Fitting a Minibinder to the Strands of YqfC

An exposed stretch of β-strand poses a double chemical problem. Its backbone needs hydrogen-bond partners in the right register, while its side chains, here a mixture of nonpolar and charged groups, need complementary neighbors. The target was the sporulation protein YqfC from a Thermoanaerobacterales bacterium, possibly a single domain of it, and the binder was a 75-residue miniprotein. All structures, and all verdicts on whether a mutation helped or hurt binding, were computed rather than measured.

Target sequence: MSDGIKKRISDALELPGDIVLNLPRVIVTGNISVFVENHKGIVEYDSDRIRINTAAGTVIVKGEGLLIKSLVADEVTIEGRLKLIEFEE

Starting binder: STIFIDVSSEDELNAAIPRVIRREQGLDPESEEEHVINNLLSLRREIDENGNLVAILKFLTPDGEIETYIIRVVQ

The two are predicted to dock like this:
């Protein structure tokens, strides 16, 4: 029953910003844009591959003509022709 | 400190960004081998007060200070 780790933990009003808020959120729009929240920095930036550190490992965005549209402390937007998104580690 | 770089087009601005990043990593700007970007804090694209497209990059130096590059498209 305590394993019932409140599955409602995703209810933002009751959650104190715990592991759920620390995990990366990856939002893919079509095959042209990736938005990553809660990143811990960029570790590689090439036109065919961008690697992003997160608490859940490295997020790897692969494609063609990739560029970073914007990057701030915990958010990054990548644009280009997307082919693959994977987690590594 | 702040470093200003003027370029003549958005294409040149986009090409300059990876070169600045590689320079701040201490890497050979012509090498394409495994390059780790471990000190880039932010990258923003804006239109300045004169209508010029600019890119603003902030880096964390080994001394713990912030170094800013402003790459601006000028006519």
């Amino acid at each position: 029953m305590s394993d019932g780790i409140k599955k409602r933990i995703s209810d933002a009003l009751e959650l104190p910003g715990d592991i759920v808020l620390n995990l990366p959120r990856v939002i893919v729009t079509g095959n042209i844009s990736v938005f990553v929240e809660n990143h811990k920095g960029i570790v590689e930036y090439d036109s065919d591959r961008i690697r992003i550190n997160t608490a859940a490992g490295t997020v790897i965005v692969k494609g063609e003509g990739l560029l970073i549209k914007s990057l701030v402390a915990d958010e990054v937007t990548i644009e280009g022709r997307l082919k693959l998104i994977e987690f590594e580690e | 400190s702040t470093i200003f770089i003027d370029v003549s087009s958005e294409d040149e601005l986009n090409a300059a960004i990876p070169r600045v990043i590689r320079r701040e990593q201490g890497l050979d700007p012509e090498s394409e081998e495994e390059h780790v970007i471990n000190n880039l804090l932010s990258l923003r694209r804006e239109i300045d007060e004169n209508g010029n497209l600019v890119a603003i990059l902030k880096f964390l130096t080994p001394d713990g200070e912030i170094e800013t590059y402003i790459i601006r498209v000028v006519q």

In the starting model, binder I17 and I21, on the first helix, rested against target Y45. Binder loop residues V36 and I37 covered target V43, with I37 also reaching I42. On the binder's second strand, L43 packed against target I68 and formed a backbone hydrogen bond with L71, while R45 bonded to the backbone of target I68 and lay along K69. This binder served as the current lead, the basis for each new design until bettered.

The first design, I37S, L40N and R44S, decreased predicted binding. No reliable bound structure emerged, so any explanation rested on the old contacts. Binder L40 and R44 had only grazed the target, but I37 had covered a nonpolar patch that a small, polar serine would probably leave exposed.

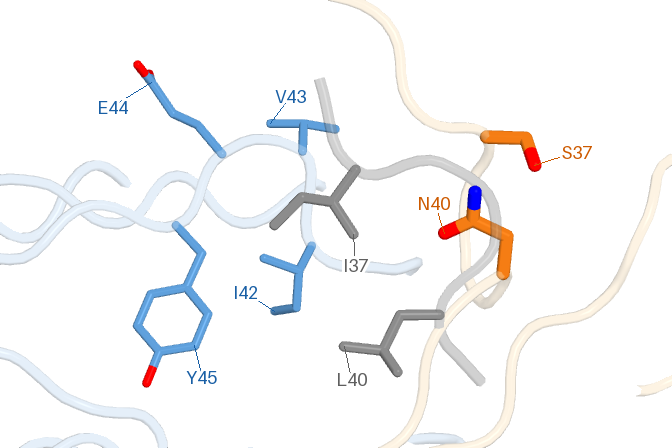
I37S and L40N overlaid on the lead's pose near target I42 and V43, with old side chains gray, new ones orange and target residues blue. Dashes in these pictures mark polar contacts in a single prediction; the text goes by what most predictions agree on, which may be fewer bonds.

With H35K, L40E and L41F, predicted binding trailed that of the current lead, and the placement was uncertain. All three binder positions had touched the target only lightly. A glutamate beside nonpolar target L71 may have been unwelcome, but such faint contacts explained little.

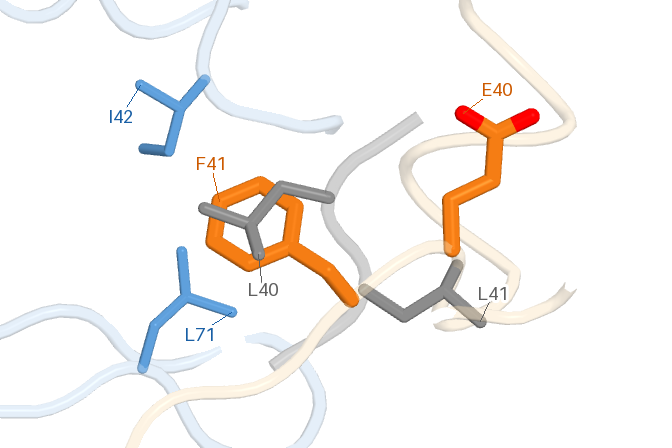
L41F and L40E near target I42 and L71.

P18L, V36G and I37P yielded a binder expected to grip less firmly, with no dependable pose. Binder P18 had made no lasting contact. In the loop, however, glycine removed a side chain that had covered target V43, and proline constrained the backbone beside it.

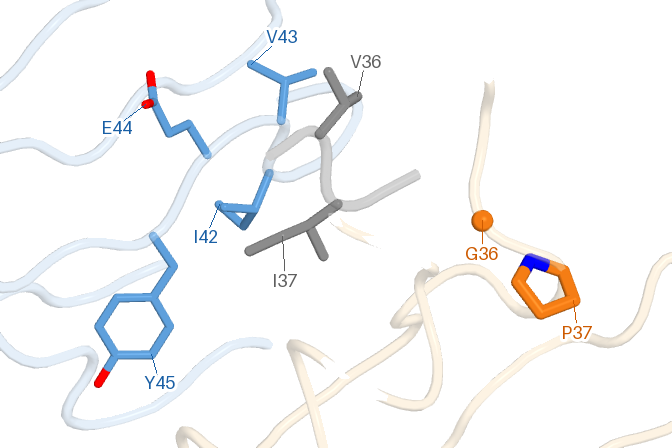
I37P and V36G overlaid on the lead's pose near target I42 and V43.

Computed affinity declined with I37N, R44K and R45N, and the complex was poorly defined. Asparagine put a polar amide where binder I37 had met hydrocarbon. At position 45 it was probably too short to reproduce arginine's reach to the backbone of target I68.

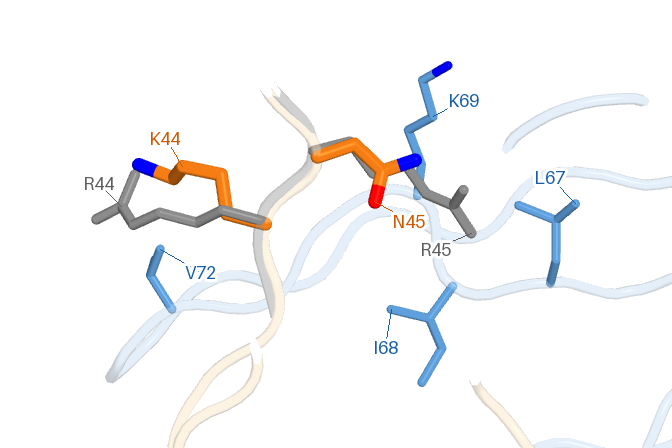
R45N and R44K overlaid on the lead's pose near target I68, K69 and V72.

I21Y, L43T and R44M were predicted to impair binding severely, leaving no convincing pose. Tyrosine may have crowded target Y45, which binder I21 had fitted against. Threonine suits strands, but offered less nonpolar surface to target I68 than binder L43 had.

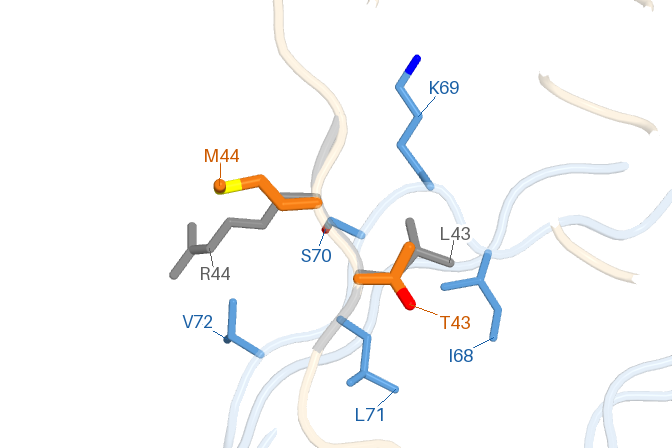
L43T and R44M overlaid on the lead's pose near target I68, L71 and V72.

L41E, L43Q and R45F brought a large decrease in predicted binding, and the binder could not be placed with confidence. Two leucines facing nonpolar target residues had become polar, while phenylalanine lacked the side-chain donors with which binder R45 could bond to the target backbone.

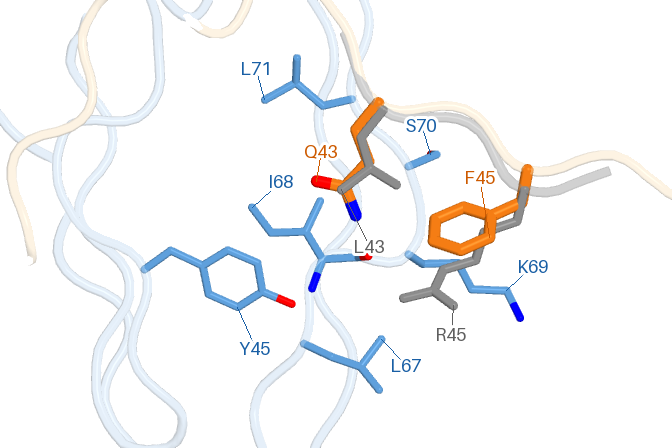
R45F and L43Q overlaid on the lead's pose near target I68, K69 and L71.

Modelled binding by the I5T, V36E and N38Y design fell far short of the current lead, without a settled pose. Of these binder positions, only V36 had made steady contact. Glutamate there would bring a charge against target V43, though threonine in the first strand might also have disturbed the binder's fold.

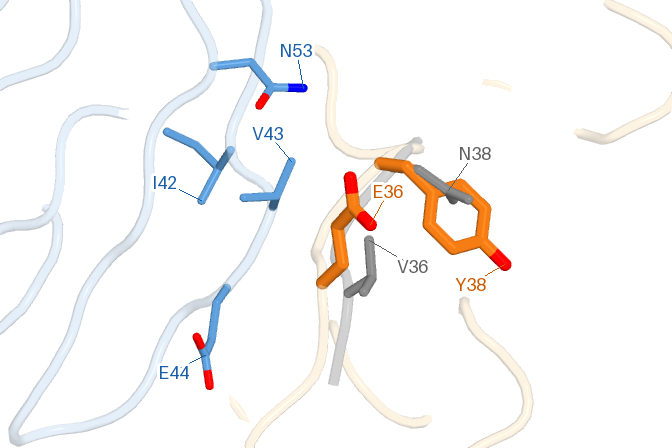
V36E and N38Y overlaid on the lead's pose near target V43 and E44.

H35I, I37Y and L43T gave a much weaker predicted grip and no trustworthy complex. Binder H35 had been peripheral, but the other mutations altered both the loop's packing on target I42 and V43 and the strand's packing on I68. Losing both fits at once could account for the result.

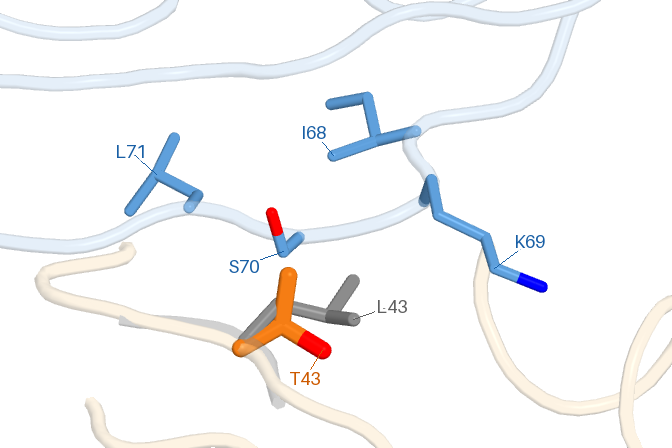
L43T overlaid on the lead's pose near target I68 and L71.

Computed affinity improved greatly with F4Y, L41M and F59L, and this design became the current lead. Binder positions 4 and 59 had no steady target contact before or after, and M41 merely brushed target L71, whereas leucine had also brushed V72 and A73. These contacts did not explain the gain. Elsewhere, binder R22 acquired a hydrogen bond to the backbone of target Y45, and binder E34 settled against target E44 despite their like charges. The mutations may have adjusted the binder's internal packing, but none could be credited individually.

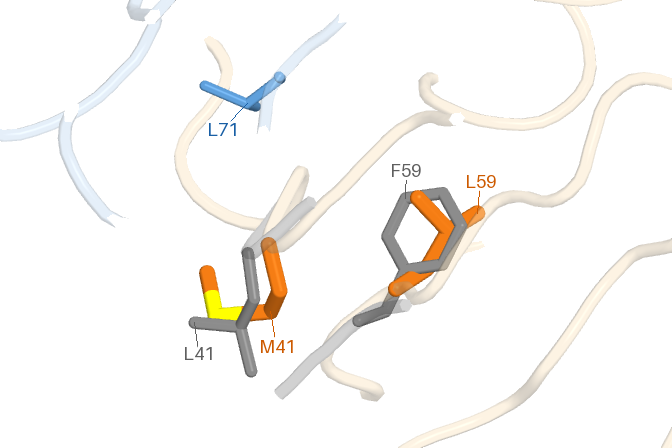
L41M and F59L shown with target L71.

I37R, M41L and R45Q, applied to this new lead, were predicted to be a major impairment, and the binder docked differently. Binder I37 had packed on target I42 and V43 and paired with the V43 backbone, whereas R37 only skimmed I68. Position 41 moved from target L71 toward Y45 and D46. Binder R45 had bonded to the backbone of target I68 and K69, but Q45 bonded to I42 and V43 instead. The new hydrogen bonds apparently did not make up for the lost arrangement.

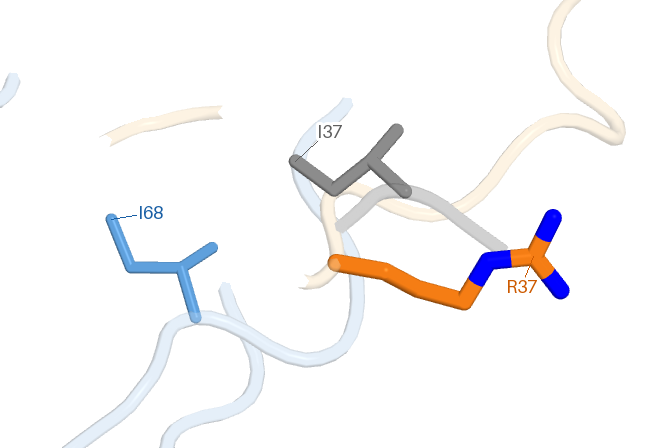
I37R near target I68, with the earlier binder overlaid on the new pose.

I17L, E34H and L43Y sharply decreased predicted binding, and no pose was well supported. Binder E34 had formed a salt bridge with target R49, which neutral histidine could not keep. Leucine changed the shape presented to target Y45, and tyrosine may have been too bulky beside target I68.

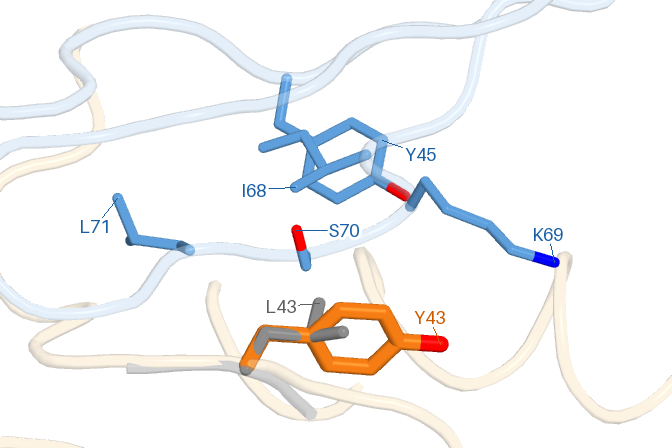
L43Y overlaid on the lead's pose near target I68 and L71.

The I21V, R22K and R45Y design lagged far behind the current lead in predicted binding, its position unresolved. Valine offered less surface to target Y45. Lysine kept the charge that binder R22 had paired with target D46, but lacked arginine's broad array of hydrogen-bond donors. Tyrosine probably could not reproduce binder R45's bonds to the target backbone.

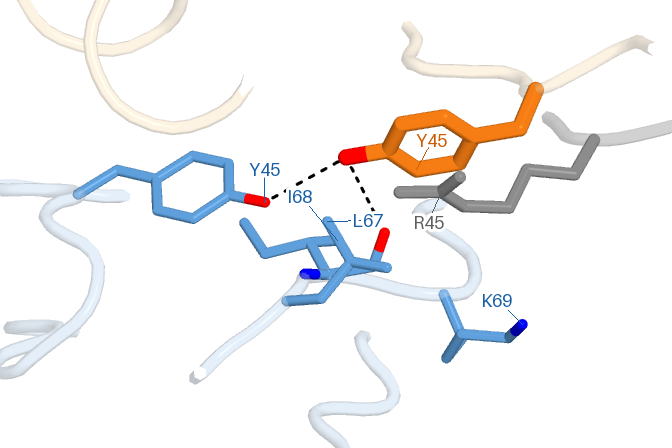
R45Y near target I68 and K69.

I17S, E34W and S42T produced a binder expected to hold far less firmly, with no credible docking. Binder S42 had scarcely met target L71, so the likelier costs were serine's poor coverage of target Y45 and a large indole among target E44 and R49.

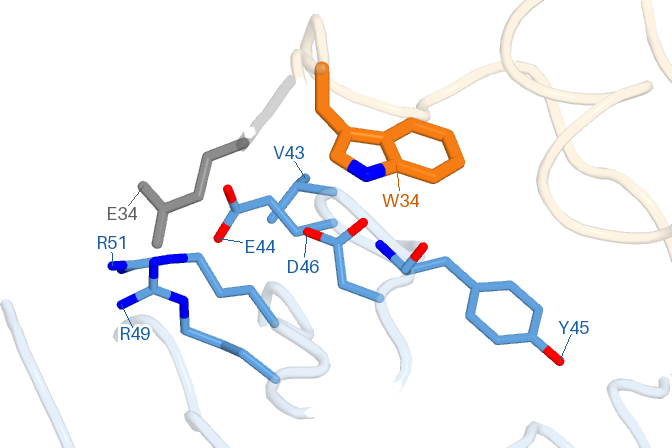
E34W overlaid on the lead's pose near target E44, D46 and R49.

Computed affinity dropped steeply with R22K, I37T and L43P, and the binding mode was indeterminate. Proline has no amide hydrogen and distorts strands, so it probably disrupted binder L43's pairing with target L71. Threonine also made the contact with target I42 and V43 more polar, and lysine altered the partner of target D46.

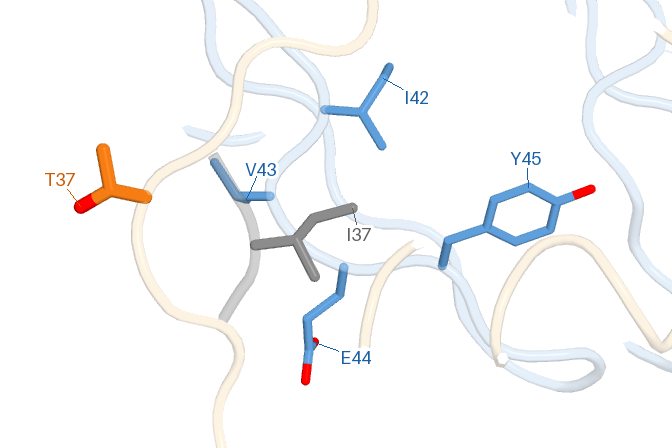
I37T overlaid on the lead's pose near target I42 and V43.

N14L, I37L and L43F were predicted to harm binding greatly, again without a reliable complex. Binder N14 had lain against target L67, a seemingly reasonable neighbor for leucine. Since all three replacements were nonpolar, the result suggested that shape mattered as well as hydrophobicity, perhaps including isoleucine's β-branch at position 37.

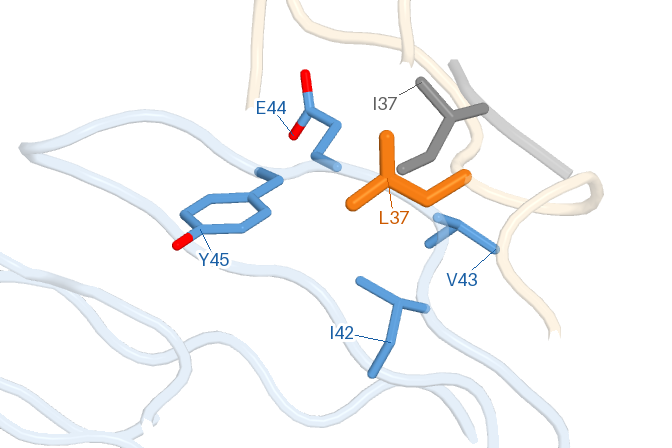
I37L overlaid on the lead's pose near target I42 and V43.

E33Y, E34H and S42E increased predicted binding, and this design became the current lead. Binder H34 gave up glutamate's salt bridge but packed against target D46 and R49 and hydrogen-bonded to D48 and R49. It also removed the close like-charge pairing with target E44, a plausible benefit. Binder Y33 lost a faint contact with target D46, E42 only grazed target L71 and V72, and R22 lost its bond to the Y45 backbone. E34H was not isolated, but its presence here suggested that I17L or L43Y had caused the earlier loss.

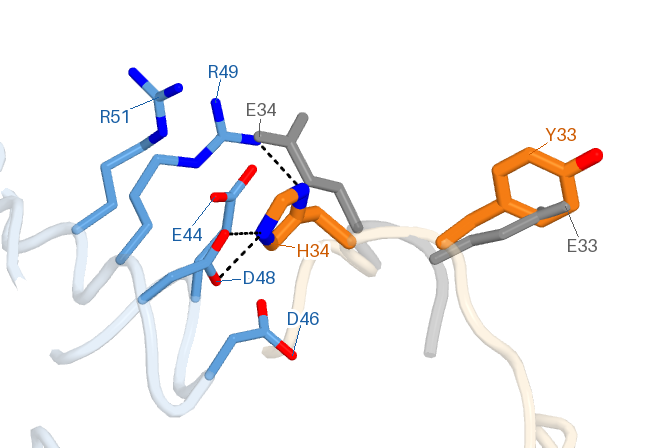
E34H and E33Y near target E44, D46, D48 and R49.

This design was the best overall, carrying F4Y, E33Y, E34H, L41M, S42E and F59L. Its interface was modelled with confidence, and its predicted binding far exceeded that of the starting binder.

Final binder: STIYIDVSSEDELNAAIPRVIRREQGLDPESEYHHVINNLMELRREIDENGNLVAILKLLTPDGEIETYIIRVVQ

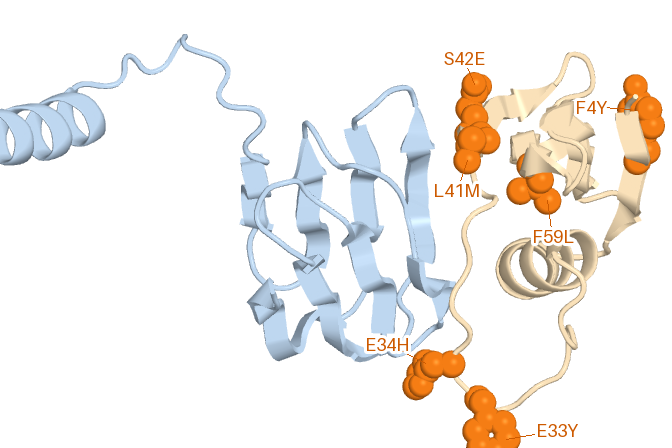
The final complex, with the target pale blue, the binder pale orange and the mutated side chains as orange spheres.

Because mutations always came in groups, the preferences at single positions remained inferences. The predictions favored well-fitted aliphatic side chains on the target's nonpolar patches: binder I17 and I21 on target Y45, I37 on target I42 and V43, and L43 on target I68, with backbone pairing at both 37 and 43. Binder N14, L40 and R44 added packing on target L67, L71 and V72, respectively. For polar contacts, the predictions favored arginine at binder position 45 for the target's I68 and K69 backbone, arginine at 22 for target D46, and a hydrogen-bonding histidine at 34 for target D48 and R49. They disfavored polar, aromatic or proline replacements at 37 and 43, and even leucine at 37 appeared only in a design expected to bind much more weakly.